Engineer: The target is a YbjN domain-containing protein from Deinococcus.

Target sequence: MNRRIRSFHLTRPAASAAGLLLLSGLSNAVAQTGAATPRPPGTAHRAVMEAARSLGPVKMSTTNSGAPLLTGEMDGLMYGIFFSGCDARGENCEDMRLVSYWDEYPVQALNTWNRTKYVGRAYLDDDGTTLDLWVNLLGGLSTQQIVDVLEWWDVAVNDFSAYLKELK

Starting binder sequence: QREEAEEALEEIVEELLEEPEDINFDDFMDIYLEIVSKILSSSDDEDDEYDIFKKFFLLYKKKKKKKQ

In silico complex, binder last:
Amino acid sequence: MNRRIRSFHLTRPAASAAGLLLLSGLSNAVAQTGAATPRPPGTAHRAVMEAARSLGPVKMSTTNSGAPLLTGEMDGLMYGIFFSGCDARGENCEDMRLVSYWDEYPVQALNTWNRTKYVGRAYLDDDGTTLDLWVNLLGGLSTQQIVDVLEWWDVAVNDFSAYLKELK
Amino acid sequence: QREEAEEALEEIVEELLEEPEDINFDDFMDIYLEIVSKILSSSDDEDDEYDIFKKFFLLYKKKKKKKQ
């Protein structure tokens, strides 16, 4: 039974109206803090690693917080994948962020990219230009879905790189 | 600590830029991961990891661009 009732302790110790707790028990079936509907299994970061390895070299490491980090290269362009929302073992992560970096470019050019392209968001910070893509991992992605997301990234990052080159 | 890491990384990149031989992704990553593990072992700040990763990323691109 993988059901967790963490918010069950939100029920007051007011056991005198234990019927309150019992009635909330069924309505809590959905609100069983996701315990009755447990958090969907995440996508294993190793499955993402294997899919990425099919598209180019990739290395896996662990951040100081214990989260997985993948660093790879697709068609000559380097990228990173940061995982977040992982359990204490660095597993069952909720999200991943694919990311690549460039030097500074005009913010209006990045806005044009964002308005005209479907994959990846571009932004400028003090250190330069970022393209990233956030991916929800909850529910578990199939191997084919993982590969497809990575291929979307490959197209997006290469298109963005070419777009930036045309600006200079 | 963090500053020492960035200085060490910059020094290594300068040496790589002086070498005529290209460095492949796997070899560059092995160097990065060794350096980072030494430097970030005492840091709990995820922003520090992201900042160092970005700097390393950009240094790798500079090396590849110089070798073209």

Analyst: Every structure and effect discussed here comes from computational prediction rather than measurement.

Engineer: The first mutant combines F25L and F53R. In binder helix 2, Phe25 rests against target Pro57, Thr71, Gly72 and Glu73. In helix 3, Phe53 covers target Leu69, Thr71, Gly80, Phe82 and Tyr101. What happens?

Analyst: The modelled interaction gets much weaker, and the binder has no reliable placement. Burying a charged arginine in a largely nonpolar patch is a plausible cause, but the smaller leucine may also contribute.

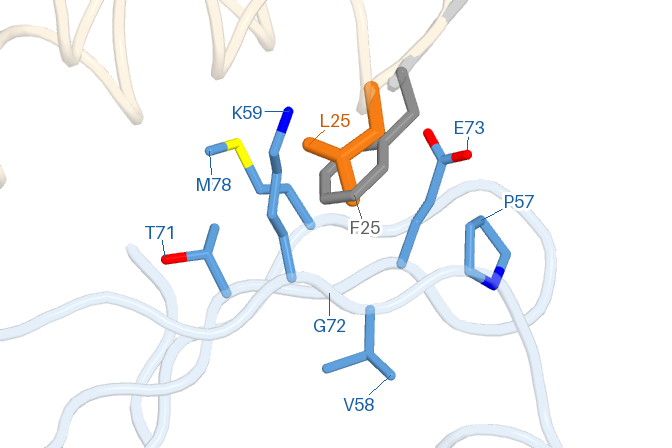
F25L near target Pro57, Thr71, Gly72 and Glu73, with the old side chain gray, the new one orange and target residues blue. Only one of the repeated predictions is pictured each time, with dashes for its possible hydrogen bonds; the description keeps to bonds found in a majority of the models.

Engineer: What about D30Y with K54T? Binder Asp30 forms a salt bridge with target Lys59, while binder Lys54 lies against target Tyr101 and pairs with Asp125 and Asp127.

Analyst: Computed binding goes down sharply, leaving no trustworthy pose. Both substitutions remove a complementary charge, which probably matters, though their shares can't be separated.

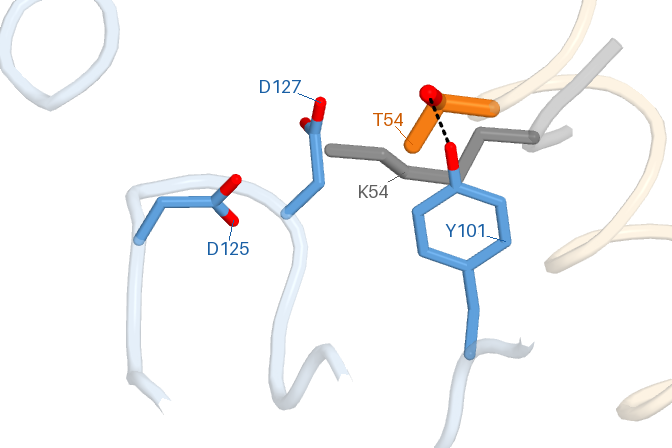
K54T beside target Tyr101, Asp125 and Asp127.

Engineer: Next are F57Y and L58I, in helix 3. Binder Phe57 contacts target Met78, Tyr79, Ser100 and Tyr101, and binder Leu58 touches target Tyr101 and Trp102.

Analyst: The pair is predicted to be harmful, and the docking becomes uncertain. The added hydroxyl might be hard to bury, or the branched isoleucine might fit poorly.

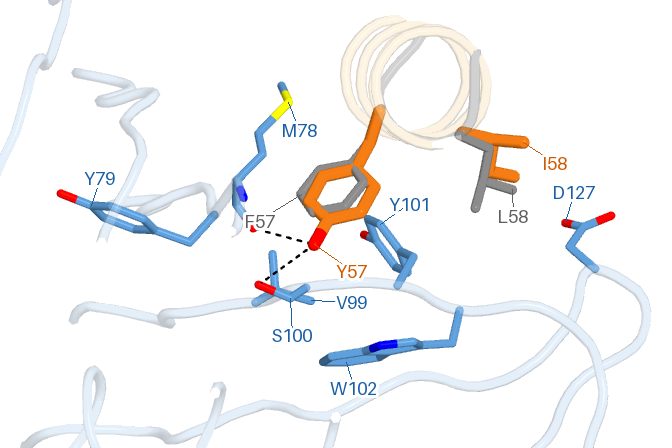
F57Y and L58I with target Met78, Tyr79, Tyr101 and Trp102.

Engineer: And S43H with E49T? The backbone of binder Ser43, in a loop, hydrogen-bonds to target Asn64. Binder Glu49, in helix 3, touches target Thr63 and Asn64 and bonds to the latter's backbone.

Analyst: Computed binding hardly moves, so neither is kept. His43 only grazes target Asn64, but Thr49 retains the backbone hydrogen bond and binder Leu40 settles against that asparagine, perhaps compensating.

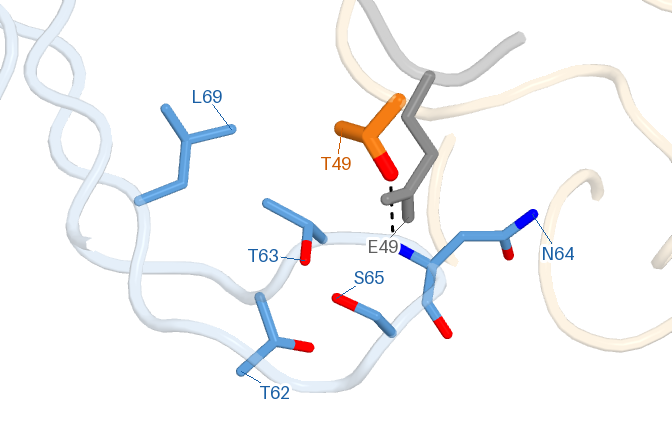
E49T next to target Thr63, Asn64 and Ser65.

Engineer: How about F53G with K61Y? Binder Phe53 fills the patch around target Leu69 and Phe82, and binder Lys61 hydrogen-bonds to the backbone of target Tyr101.

Analyst: This mutant is expected to reduce affinity, and no dependable pose emerges. Glycine offers no side chain for packing and tends to destabilize helices, although losing the lysine could matter too.

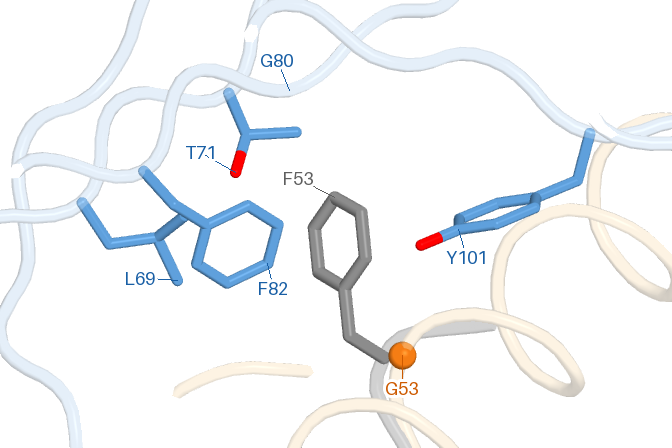
F53G among target Leu69, Thr71, Gly80, Phe82 and Tyr101.

Engineer: What does E49D do alone? It shortens the binder glutamate beside target Thr63 and Asn64.

Analyst: It is predicted to be harmless but no advance, so the starting design stays. Aspartate makes the same contacts, including the bond to the target Asn64 backbone, suggesting the extra length is unnecessary.

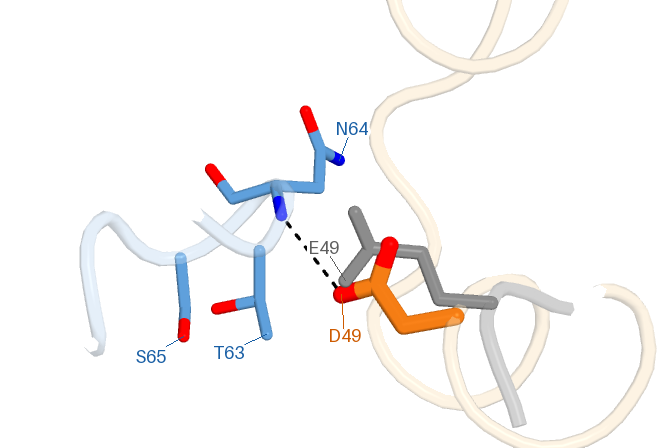
E49D beside target Thr63, Asn64 and Ser65.

Engineer: Then D26Q with E49I. Binder Asp26, in helix 2, leans on target Lys59, and binder Glu49 has that bond to the target's Asn64 loop.

Analyst: The modelled interaction gets weaker, with no pose firm enough to read. Isoleucine's side chain cannot hydrogen-bond, which may explain it, but the glutamine can't be cleared.

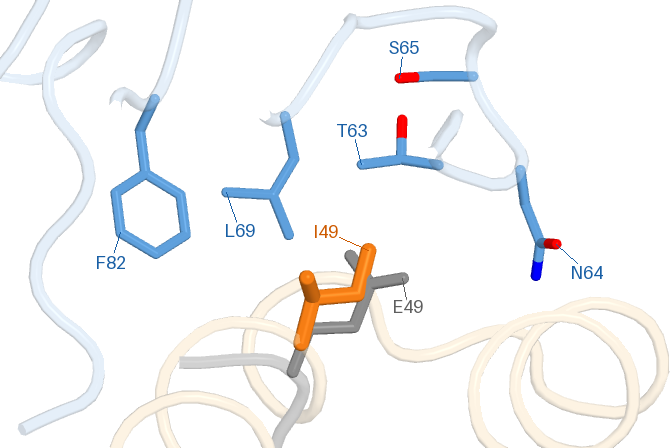
E49I with target Thr63, Asn64, Ser65, Leu69 and Phe82.

Engineer: Now L33Q together with E49D. Binder Leu33, in helix 2, only brushes target Lys59 and Ser61, while binder Glu49 meets target Thr63 and Asn64.

Analyst: Computed binding goes up, and this becomes the running best. Gln33 hydrogen-bonds to target Ser61, and Asp49 keeps the glutamate's contacts. The binder shifts, bringing its Tyr32 onto target Leu69 and its Val36 onto target Asn64, while its Tyr60 loses a bond to target Glu73. Since E49D alone is neutral, the likely driver is glutamine giving the serine a polar partner.

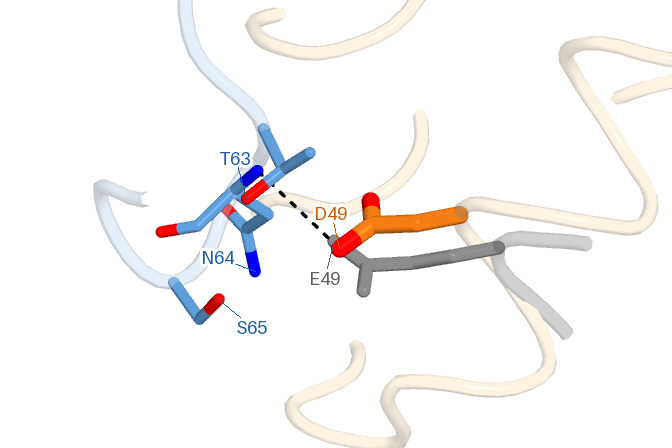
E49D near target Thr63, Asn64 and Ser65, with the old binder overlaid on the new pose.

Engineer: On that background, what about K54R? Binder Lys54 now touches target Tyr101 and Asp127 and forms a salt bridge with Asp125.

Analyst: Predicted affinity stays about level, and lysine remains. Arginine bridges to target Asp125 and Asp127 and still lies against Tyr101, so either positive side chain seems to suit this acidic spot.

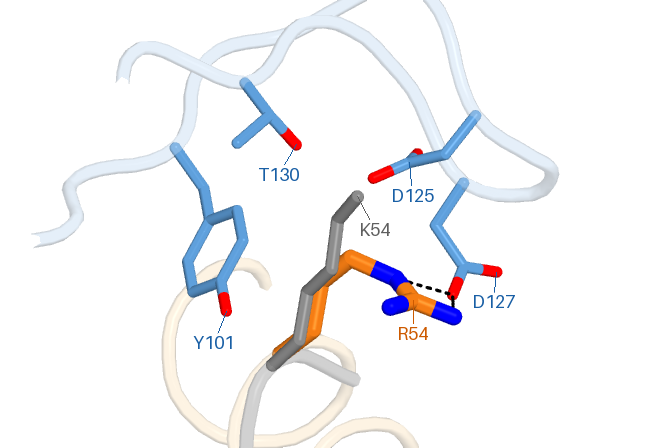
K54R with target Tyr101, Asp125 and Asp127, the old binder superimposed on the new pose.

Engineer: And Q33Y, replacing the binder glutamine that hydrogen-bonds to target Ser61?

Analyst: That is predicted to be harmful. Tyrosine rests on the serine without bonding to it, and binder Val36 and Ser43 lose contacts with target Asn64. The ring may be too bulky to preserve the local fit.

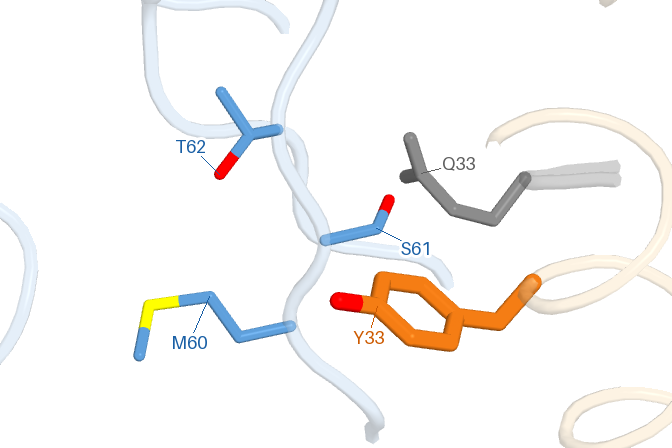
Q33Y alongside target Met60, Ser61 and Thr62.

Engineer: What about K54W, at the binder lysine lying by target Tyr101 and paired with Asp125?

Analyst: Computed binding drops steeply, and the binder finds no convincing position. Given that arginine is tolerated, the likely problem is a bulky, uncharged ring where the target's aspartates favor a flexible cation.

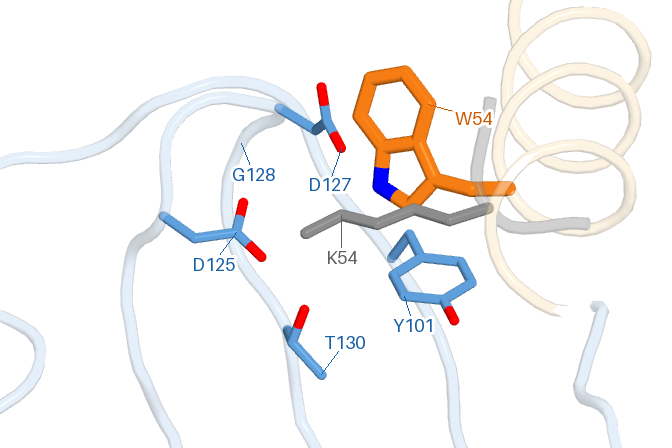
K54W near target Tyr101, Asp125, Asp127 and Thr130.

Engineer: Now L58I by itself. Binder Leu58 currently contacts target Tyr101, Trp102 and Asp127.

Analyst: The modelled interaction is essentially unchanged, so leucine stays. Isoleucine loses target Trp102, while binder Lys55 picks up target Asp127. This points to F57Y as the trouble in the earlier pair, though the background differs.

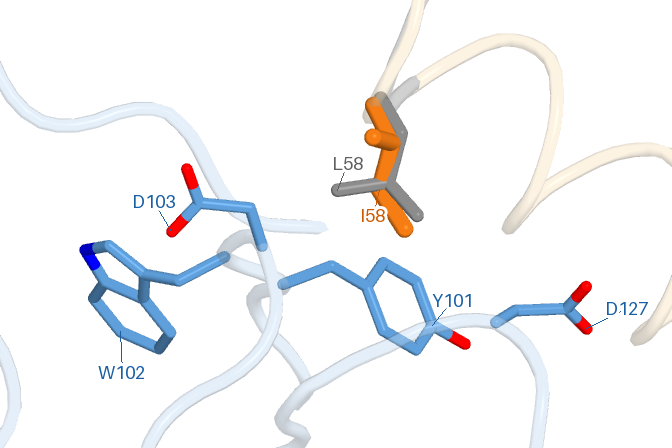
L58I beside target Tyr101, Trp102 and Asp127.

Engineer: Next is D26L. Binder Asp26 sits against target Lys59.

Analyst: This substitution is expected to enhance affinity and joins the running best. Leucine spreads over target Pro57, Val58, Lys59 and Gly72, with a backbone hydrogen bond to Lys59. Binder Phe25 and Met29 give up some packing, but covering these strands with a nonpolar side chain apparently outweighs that.

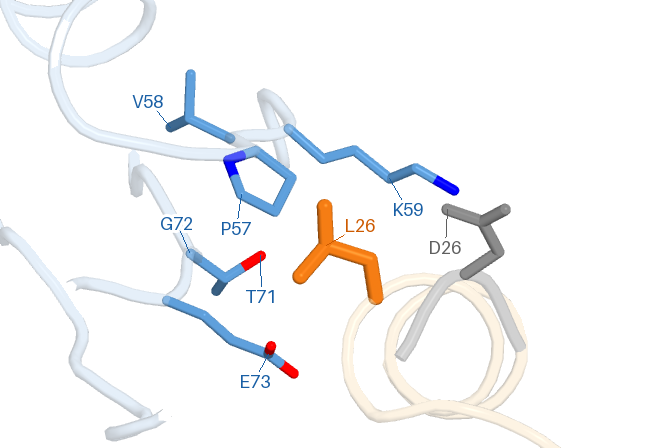
D26L with target Pro57, Val58, Lys59 and Gly72, the old binder overlaid on the new pose.

Engineer: What does K62R do? Binder Lys62, in helix 3, has no consistent contact with the target.

Analyst: Computed binding holds steady, so it isn't adopted. Arginine forms a salt bridge with target Asp103 and bonds to the backbone of target Asp127. Such peripheral pairings may earn little because water competes for them.

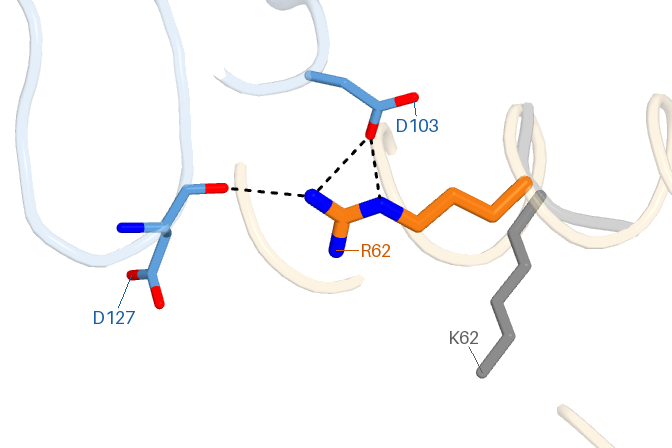
K62R near target Asp103 and Asp127.

Engineer: And K65D? Binder Lys65, toward the end of helix 3, forms a salt bridge with target Asp103.

Analyst: The charge reversal is predicted to be harmless, though it isn't carried forward. Aspartate makes no lasting contact, and binder Lys61 trades its bond to target Tyr101 for packing against Trp102. Pairing with target Asp103 again looks dispensable.

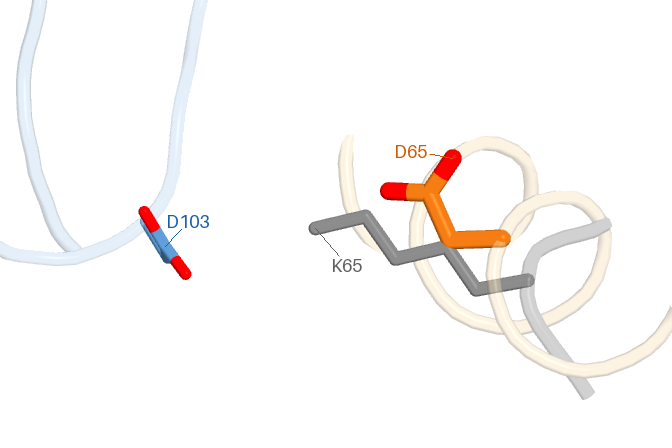
K65D with target Asp103.

Engineer: How about D49Q? Binder Asp49 now hydrogen-bonds to target Thr63 and Ser65, and to the backbone of Asn64 and Ser65.

Analyst: The modelled interaction weakens. Glutamine holds only target Asn64, and binder Tyr32 and Val36 lose their packing. A short carboxylate probably fits this loop's hydroxyls and backbone better than a longer, neutral amide.

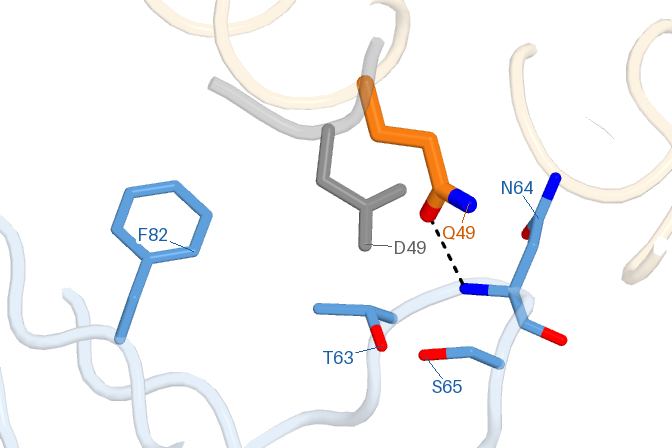
D49Q beside target Thr63, Asn64 and Ser65.

Engineer: Then L26Q with F53L. Binder Leu26 covers target Pro57 through Lys59 and Gly72, and binder Phe53 spans target Leu69, Thr71, Gly80, Phe82 and Tyr101.

Analyst: Together they are expected to reduce affinity greatly. Gln26 merely skims target Pro57 and Lys59, and Leu53 reaches only target Phe82. Both patches lose nonpolar coverage, so neither substitution can take all the blame.

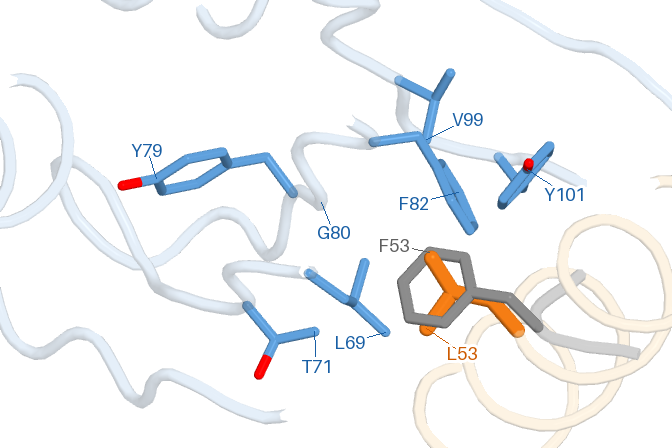
F53L among target Leu69, Thr71, Gly80, Phe82 and Tyr101.

Engineer: What about Y32L? Binder Tyr32, in helix 2, lies against target Leu69.

Analyst: The modelled interaction gets stronger, making this the running best. Leu32 has no persistent target contact, so its own contacts don't explain the gain. Binder Phe25 and Leu26 now reach target Thr71, and binder Asp30 rests on target Lys59, while some other contacts lapse. Perhaps the smaller side chain lets helix 2 settle better.

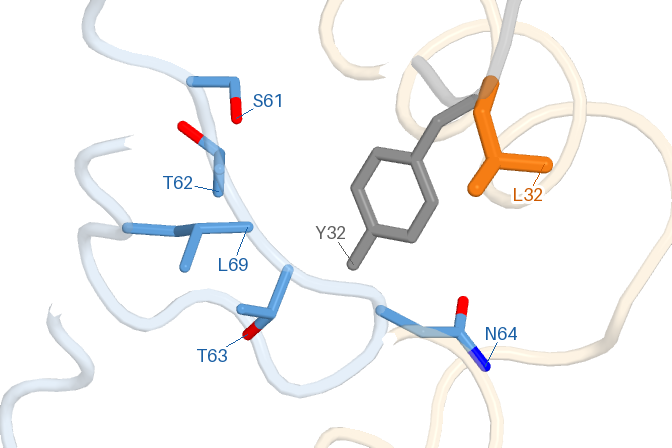
Y32L near target Ser61, Thr63, Asn64 and Leu69.

Engineer: And D44L? Binder Asp44, in the loop before helix 3, scarcely reaches target Ser65.

Analyst: Computed binding goes down. Leucine meets target Asn64, but binder Val36 loses its contact there, and binder Lys54 and Leu58 lose their salt bridge and packing, respectively, with target Asp127. The new contact may pull the binder out of its better seating.

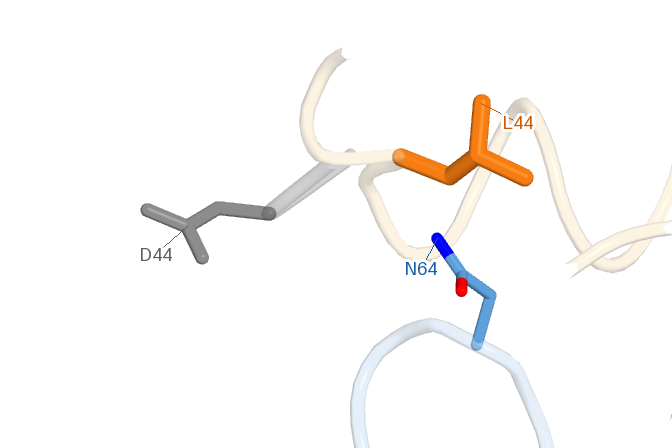
D44L beside target Asn64, with the old binder superimposed on the new pose.

Engineer: Which design comes out best overall?

Analyst: The one carrying D26L, Y32L, L33Q and E49D, whose predicted interaction is far stronger than the starting design's and is confidently modelled.

Its sequence: QREEAEEALEEIVEELLEEPEDINFLDFMDILQEIVSKILSSSDDEDDDYDIFKKFFLLYKKKKKKKQ

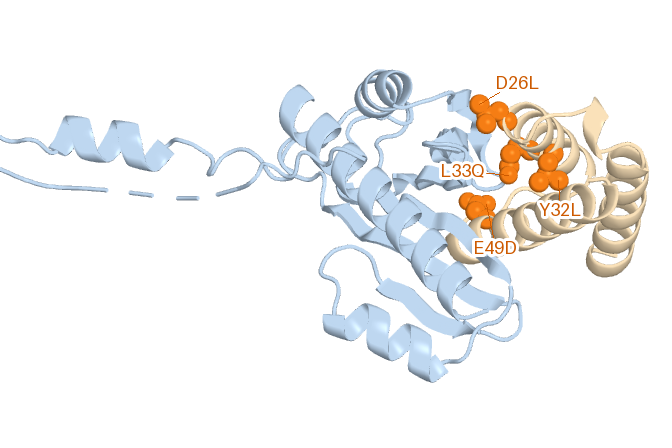
The whole final complex, with the target pale blue, the binder pale orange and side chains that differ from the start as orange spheres.

Engineer: So what does this target want from a binder?

Analyst: The predictions favor a nonpolar core on helix 3, with binder Phe53 over target Leu69, Gly80, Phe82 and Tyr101, and binder Phe57 by target Met78 and Tyr101, although both rings are changed only in double mutants. On helix 2, they favor leucine at 26 to cover the strands around target Val58 and Gly72, and leucine over tyrosine at 32.

Around that core, they favor matched polar groups: lysine or arginine at binder position 54 for target Asp125 and Asp127, a short aspartate at 49 for target Thr63 through Ser65, and glutamine at 33 beside target Ser61. Binder position 58 accepts isoleucine, and salt bridges from 62 or 65 seem to add little.

They disfavor bulky aromatics at 33 or 54, glutamine at 49, leucine at loop position 44, and combinations that strip the ring from 53 or the charge from 54.